# Reading a minibinder's interface with a DUF1508 protein

The binder covers an exposed β-strand edge, with its neighbouring loops and helices, on a DUF1508 domain-containing protein from Microbacteriaceae. This 64-residue minibinder lays its second strand along that edge, pairing backbone to backbone, while its second helix rests against a target helix.

Target sequence: MSGPRIIFTRFLSGESPRLAPWREHHRRVLSQTAVASQSTERGSVVVWRLVSSNNRELARSAEIFGQFHDAVASARSAASSAEITTVCLVSDERGGSYGWYLADADRPVAICARWYDAERERRHAVELAIKGLALATVGEGARELMDSGARRSGRNV

Starting binder: EIYIIQAPPPQTKKEQKKLAKEAKELLKKLGPEYRLVKFILNKDGYTDIRYALVPKKELSKYLQ

Backbone model:
């Protein structure tokens, strides 16, 4: 498996405690847009993530999906539009934290995996994410994340 | 050449939509060699928004 790929993560419930930090990160990055979490369902929800060949998370879907096929469509659209989206650079009040997202017109499609402590680090991250999206293979299945007591996600932050 | 849209920071959602529309119209005029960059600076109770149009080949040098 060479090159970047988009993988899907399923949370068994939209109320999962493991989803709460994702929603908070999403809210913080997208505070100036009309887009909030797209699903309020109590059932399972899906997100996609862009990962590098060495499993570093480069980007996350801007939305949380109630249906897997919607997450797949979003991922494919984000990949095909990677070089034409608007690059949105978000800076925190004190200038100590830097984030980004990509938008198709006014609709966010992908967001930074985390906040960065320096503009140079953000610049590198967004460049990698754009290149990664343009080259990514889209995975076929979803990796399931369970509530408390479940296997850890495969990423280390 | 980089183009920065010269406008006061938008204070309302209506002003934000107008600025975004102007940026998109300029992107259409400049063509596919350009990419739209939006800067969002969150401050004490308000947000400063600015747009730039950057040649795609210069994007890596321009991102801050």
């Amino acid at each position: 498996m060479s090159g970047p790929r988009i993988i899907f993560t399923r949370f068994l419930s939209g109320e999962s405690p493991r989803l709460a930090p994702w929603r908070e990160h999403h809210r913080r990055v997208l505070s100036q847009t009309a887009v909030a979490s797209q699903s309020t369902e109590r059932g399972s929800v899906v997100v996609w993530r862009l990962v590098s060949s060495n499993n570093r998370e480069l980007a996350r879907s801007a939305e949380i999906f109630g249906q897997f096929h919607d997450a797949v469509a979003s991922a494919r659209s984000a990949a095909s539009s990677a070089e034409i989206t608007t690059v949105c650079l978000v800076s925190d009040e004190r200038g100590g934290s830097y984030g980004w997202y990509l938008a198709d017109a006014d609709r966010p499609v992908a967001i930074c995996a985390r906040w960065y402590d320096a503009e140079r680090e953000r610049r590198h991250a967004v460049e990698l994410a754009i290149k990664g999206l343009a080259l990514a293979t889209v995975g076929e299945g979803a990796r399931e994340l369970m509530d408390s007591g479940a296997r850890r996600s495969g990423r280390n932050v | 050449e980089i183009y920065i849209i010269q406008a006061p920071p938008p204070q309302t959602k209506k002003e934000q939509k107008k600025l975004a529309k102007e940026a998109k119209e300029l992107l259409k005029k400049l063509g596919p060699e350009y990419r739209l960059v939006k800067f969002i600076l969150n401050k004490d109770g308000y947000t400063d928004i600015r747009y730039a149009l950057v040649p795609k080949k210069e994007l890596s040098k321009y991102l801050q």

All structures here are computed, and each gain or loss in binding reflects how a prediction model rates the variant's interface, with nothing measured.

## 1. Thr47Glu

What does Thr47Glu, an acid on the binder's third strand, do? It leaves the ranking about the same. Threonine touches and hydrogen-bonds to target Gln32, whereas glutamate only touches it. The binder's second helix also loses a contact with target Glu127 and a hydrogen bond to Arg123, so these interactions seem dispensable. The starting binder remains the working design.

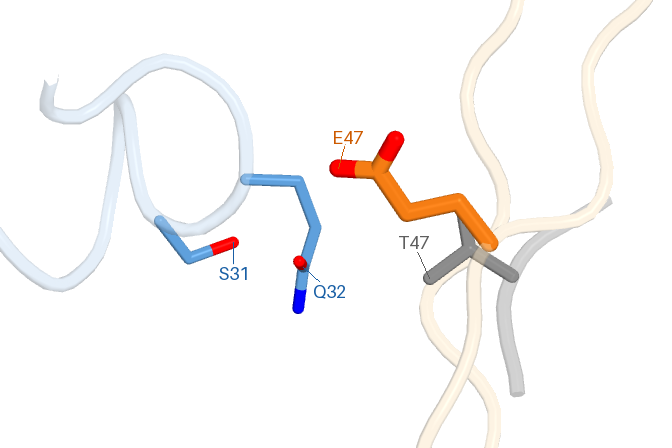
Thr47Glu near target Ser31 and Gln32, with the old side chain gray, the new one orange and target residues blue. In every panel, a dashed line is a polar contact in that particular model; some don't hold up in repeat predictions, and the text doesn't count them.

## 2. Lys38Leu/Asn42Ser

How does the pairing strand take Lys38Leu/Asn42Ser? The variant ranks worse and is set aside. Both positions keep their backbone hydrogen bonds, and leucine rests on target Cys88 as lysine does. Binder Leu63 loses its bond to target Arg123, but that happens harmlessly in round 1. The contacts do not explain the loss, and neither edit can be singled out.

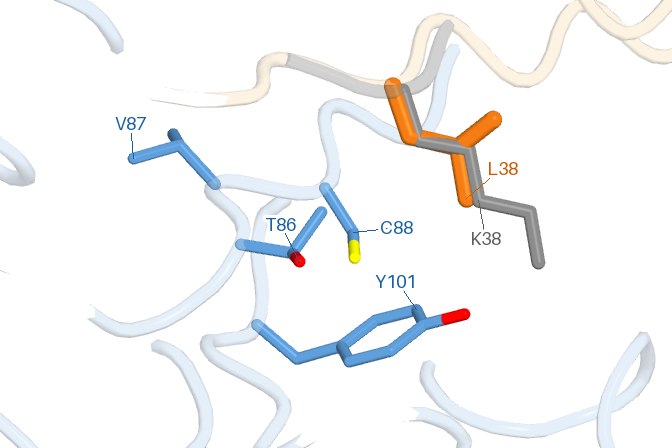
Lys38Leu beside target Thr86, Val87, Cys88 and Tyr101.

## 3. Asp44Asn/Thr47Glu

What if Asp44Asn/Thr47Glu moves a negative charge from a binder loop to the third strand? Predicted binding holds steady, and neither edit is kept. Position 44 only grazes target Glu93, whether acid or amide, and Glu47 again gives up the hydrogen bond to target Gln32. Both positions look peripheral.

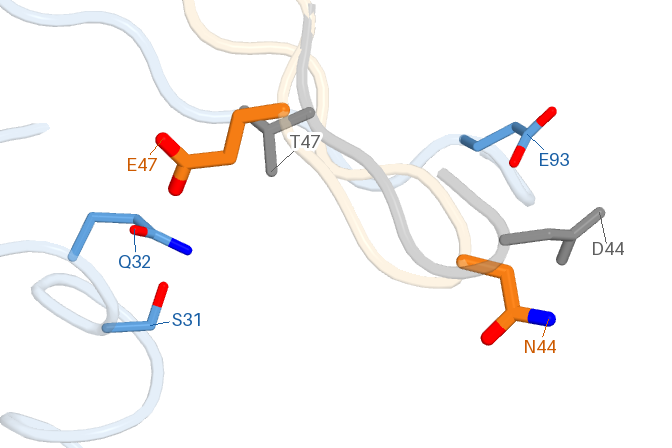
Asp44Asn/Thr47Glu with target Ser31, Gln32 and Glu93.

## 4. Leu63Phe

Does a ring on the second helix, Leu63Phe, make a difference? The ranking hardly moves, so leucine stays. Leucine touches target Arg123 and hydrogen-bonds to it through the backbone. Phenylalanine loses that bond but spreads across target Leu89, Arg123 and Val126. The broader greasy contact brings no evident advantage.

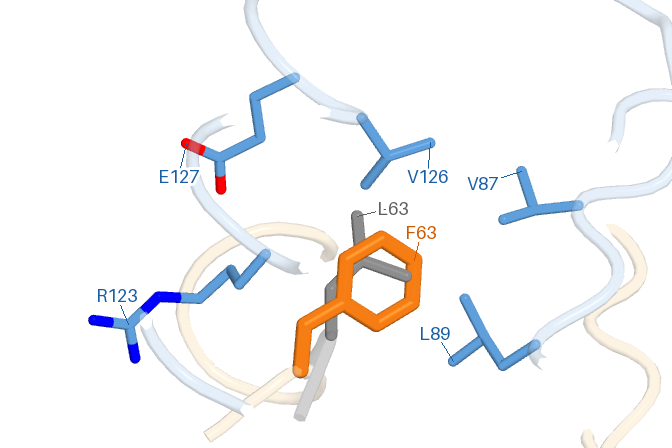
Leu63Phe near target Leu89, Arg123 and Val126.

## 5. Asn42Arg/Lys43Ile

What comes of Asn42Arg/Lys43Ile, at the end of the pairing strand? It ranks about level with the working design and is not adopted. Arg42 keeps asparagine's backbone bonds to target Ser91 and Glu93, adds hydrogen bonds to the backbone of Arg28 and Val29, and lies against Ser31 and Val90. Ile43 settles on target Glu93, which lysine only brushes, and binder Asp44 gains a salt bridge to target Arg94. Extra contacts need not mean a better rank.

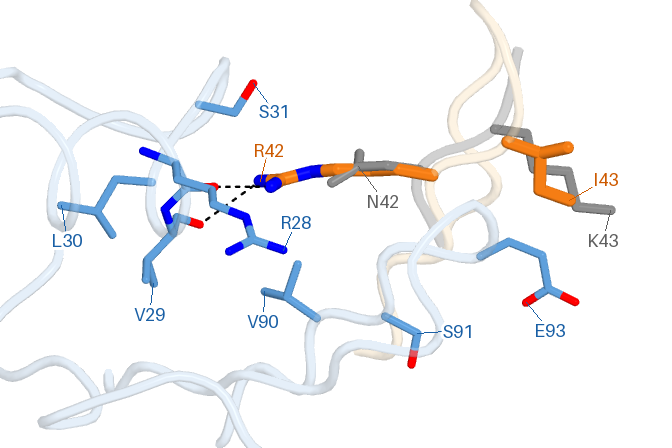
Asn42Arg/Lys43Ile with target Arg28, Val29, Ser31, Val90 and Glu93.

## 6. Lys24Phe/Asn42Arg

And the same arginine with another partner, in Lys24Phe/Asn42Arg? This is a predicted gain, and both edits enter the working design. On the binder's first helix, Phe24 rests against target Ala105, which lysine scarcely reaches. Arg42 again bonds to the backbone of target Arg28 and Val29, near a helix end, where exposed carbonyls generally suit arginine. The contrast with round 5 hints that Phe24 helps, but neither edit is tested alone.

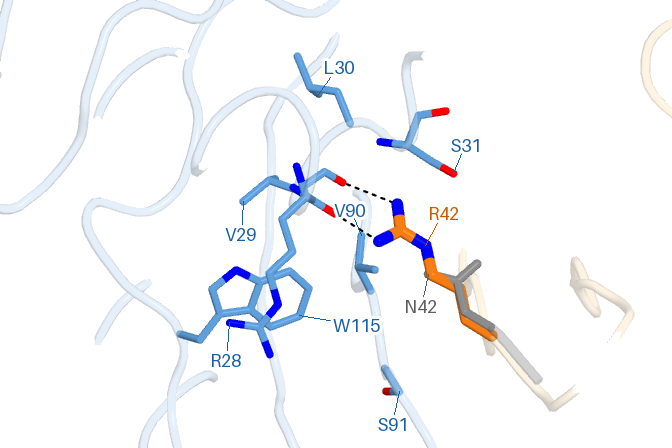
Asn42Arg among target Arg28, Val29, Ser31, Val90 and Ser91.

## 7. Lys38Phe

How does Lys38Phe fare in the middle of the pairing strand? It brings a predicted loss, so lysine stays. The ring preserves the backbone bonds to target Val87 and Leu89 and the contact with Cys88, and even adds one with Thr86, so the contacts offer no explanation. Taken with round 2, this suggests that lysine's charge or flexibility suits the site better than a hydrophobic group.

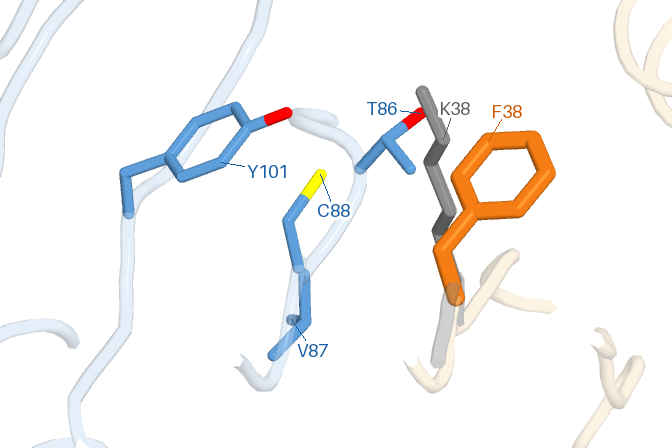
Lys38Phe beside target Thr86, Val87, Cys88 and Tyr101.

## 8. Phe39Leu/Leu63Val

What happens when Phe39Leu/Leu63Val trims two hydrophobic side chains? Predicted binding is essentially unchanged, and the working design stands. Leu39 meets target Leu89 as phenylalanine does. Leu63 touches target Leu89 and Arg123 in the working design, while valine reaches only Arg123. Neither position appears to need its full bulk.

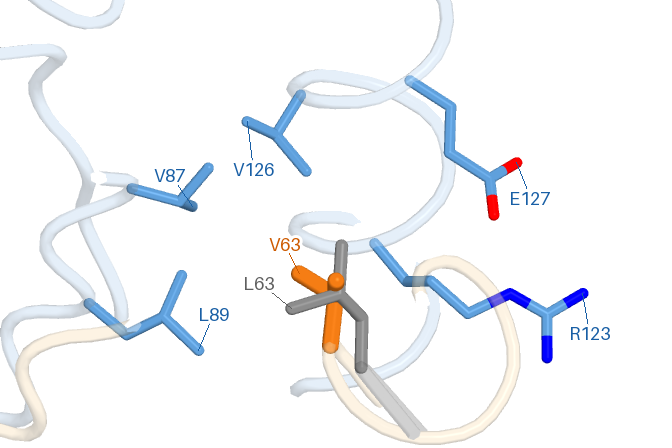
Leu63Val near target Leu89, Arg123 and Val126.

## 9. Arg35Lys/Lys56Phe

Where does Arg35Lys/Lys56Phe land? It ranks far worse and is dropped. Arg35, on the pairing strand, hydrogen-bonds to the backbone of target Ala82, Glu83 and Thr85. Lysine keeps those bonds but loses the salt bridge and packing with Glu83 and the bond to Thr85's side chain. On the second helix, Phe56 lies against target Glu83 but cannot donate lysine's hydrogen bond to its backbone. A weaker polar hold on this loop is a plausible cause, though the two edits cannot be separated.

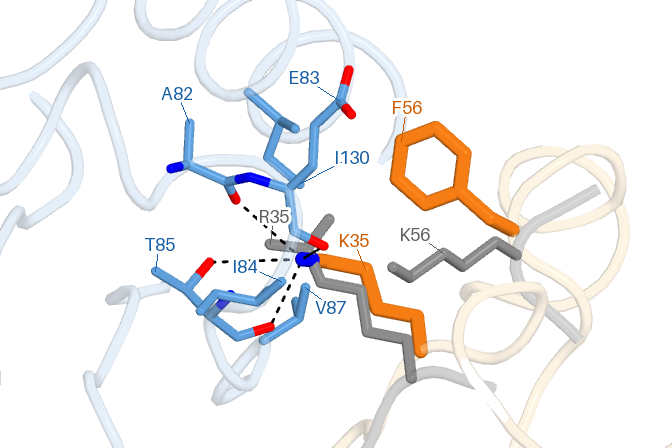
Arg35Lys/Lys56Phe with target Ala82, Glu83, Thr85 and Val87.

## 10. Phe39Glu

What about Phe39Glu, which swaps a ring for an acid on the pairing strand? The predicted gain is large, and Glu39 joins the working design. Phenylalanine rests on target Leu89, while glutamate hardly meets it. Elsewhere, binder Ser60 gains a hydrogen bond to target Glu127, and binder Gln64 leaves target Arg123. Since leucine here makes no difference in round 8, polarity or charge may be what counts, perhaps by letting the second helix settle differently. The local contacts alone do not explain so large a change.

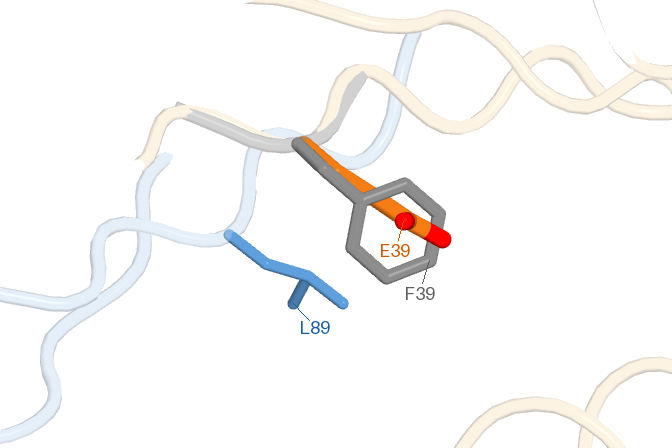
Phe39Glu beside target Leu89.

## 11. Phe24Ser/Arg42Ile

What follows when Phe24Ser/Arg42Ile replaces both residues from round 6? The result is roughly a tie, so Phe24 and Arg42 remain. Serine loses the contact with target Ala105. Isoleucine gives up the bonds to target Arg28 and Val29 but keeps the strand pairing and touches Gln32, Asp92 and Arg94. Binder Ile40 and Thr47 also reach target Gln32, so new packing may offset what is lost.

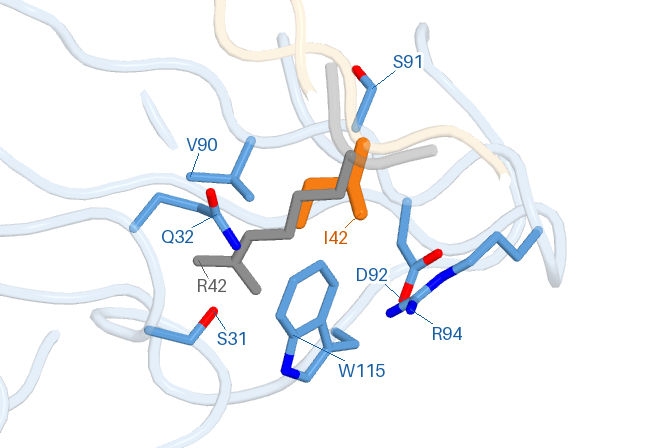
Arg42Ile among target Gln32, Ser91, Asp92 and Arg94.

## 12. Ile40Val/Leu41Lys

Does Ile40Val/Leu41Lys shift the prediction? Not appreciably, and it is not carried forward. Val40 keeps the backbone bonds to target Leu89 and Ser91 and still touches Val90, but falls short of Tyr101. Lys41 largely loses leucine's contact with target Ser91, while binder Lys43 gains a salt bridge to target Glu93. This stretch seems to tolerate lighter packing.

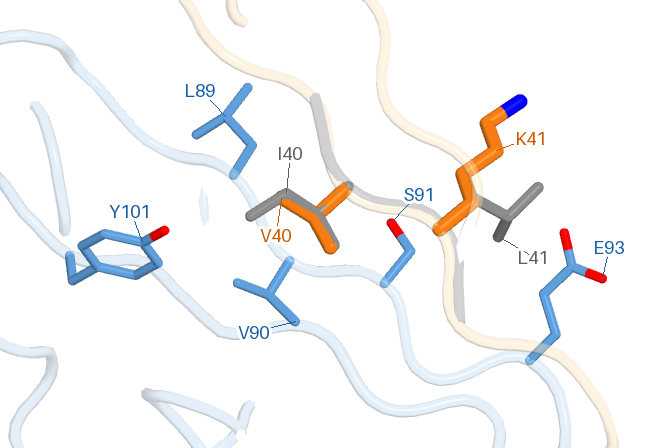
Ile40Val/Leu41Lys with target Val90, Ser91, Glu93 and Tyr101.

## 13. Arg35His

What does Arg35His do on its own? It ranks worse, and arginine is retained. Of arginine's hydrogen bonds, the shorter histidine keeps only the link to the backbone of target Glu83, and it loses the packing on Glu83, Ile84 and Val87. It apparently offers too little in exchange.

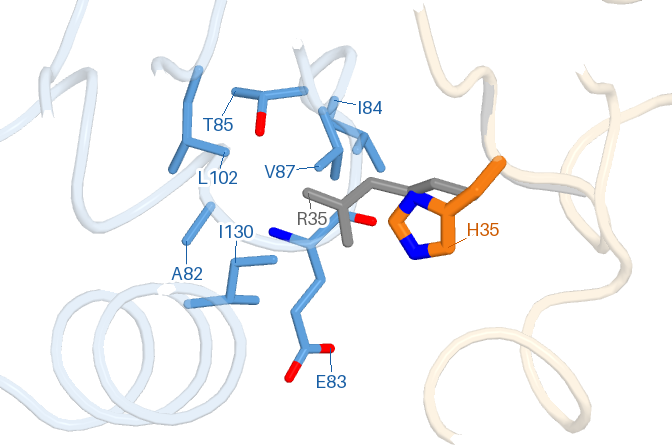
Arg35His near target Ala82, Glu83, Ile84, Thr85 and Val87.

## 14. Arg35Asp/Val37Phe

How does the target respond to Arg35Asp/Val37Phe? A large predicted loss follows, and both edits are discarded. Aspartate makes none of arginine's bonds and merely brushes target Glu83, whose like charge may repel it. Phe37 touches target Val87 where valine touches Leu89, and binder Ser60 loses its bond to target Glu127. Letting go of the loop probably matters, though Phe37 may share the blame.

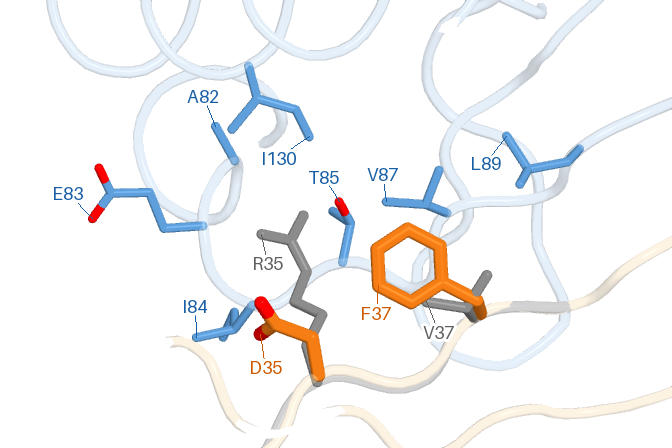
Arg35Asp/Val37Phe with target Glu83, Thr85, Val87 and Leu89.

## 15. Arg35Tyr

And a large aromatic in that place, Arg35Tyr? It ranks on a par with the working design, which keeps arginine. Tyrosine forms none of arginine's hydrogen bonds but lies against target Thr85 and Val87. Binder Leu36 gains a backbone bond to target Thr85, and binder Phe24 reaches target Asp106. Packing and a longer strand pairing seem to compensate.

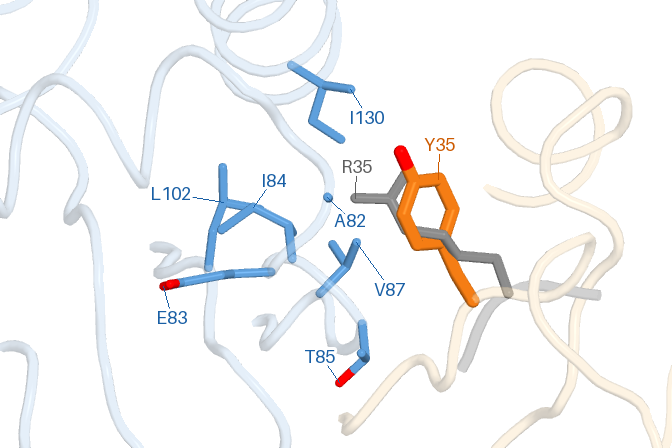
Arg35Tyr near target Glu83, Thr85, Val87 and Leu102.

## 16. Arg35Ile/Lys57Ser

What is the effect of Arg35Ile/Lys57Ser? Predicted binding stays much the same, and neither edit is taken up. Position 57 has no lasting target contact before or after. Like tyrosine, isoleucine trades arginine's hydrogen bonds for a seat on target Thr85 and Val87, and binder Leu36 again pairs with Thr85. This supports the idea of a second way to hold the loop.

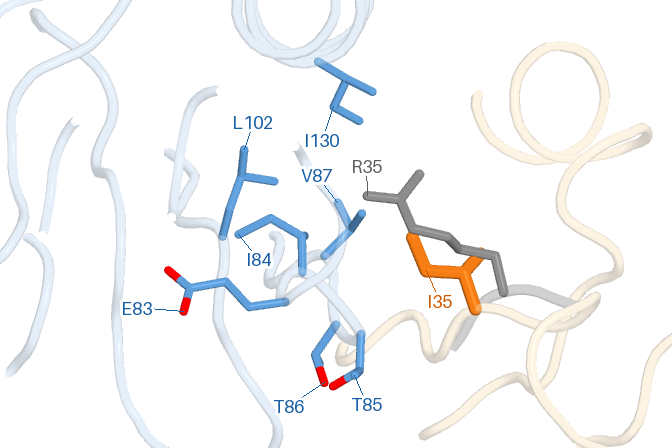
Arg35Ile near target Glu83, Thr85, Thr86 and Val87.

## What the target wants

The best design carries Lys24Phe/Phe39Glu/Asn42Arg and ranks far better than the start.

Its sequence: EIYIIQAPPPQTKKEQKKLAKEAFELLKKLGPEYRLVKEILRKDGYTDIRYALVPKKELSKYLQ

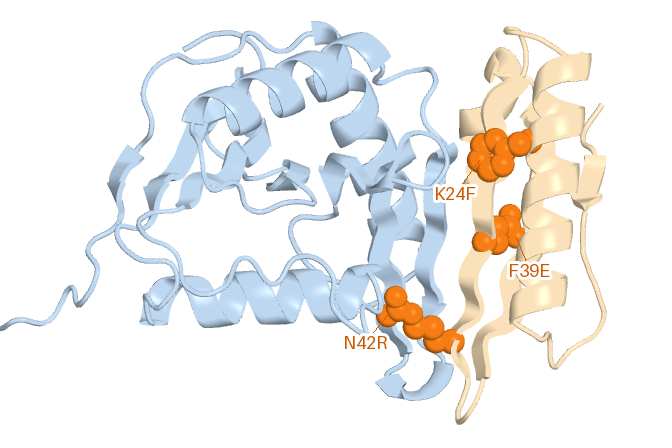
The whole complex, with the target pale blue, the binder pale orange and the side chains of Lys24Phe/Phe39Glu/Asn42Arg as orange spheres.

The predictions favor a binder strand whose positions 36, 38, 40 and 42 pair with the backbone of target Val87, Leu89, Ser91 and Glu93. Hydrophobic binder residues Leu36, Val37 and Ile40 cover target Thr86, Leu89 and Val90. Between them, lysine is preferred at 38 and glutamate at 39, the only single edit to give a large predicted gain.

At binder position 35, the predictions favor either arginine bonded to the target loop or tyrosine or isoleucine lying on target Thr85 and Val87. Binder Phe24 and Arg42 help as a pair, although serine and isoleucine do about as well once Glu39 is present. Positions 44, 47 and 63 tolerate the changes tried.

The predictions argue against histidine at 35, hydrophobic replacements at 38, and the pairs Arg35Lys/Lys56Phe and Arg35Asp/Val37Phe. They favor keeping the strand paired and the loop held over adding hydrophobic bulk simply to make more contact.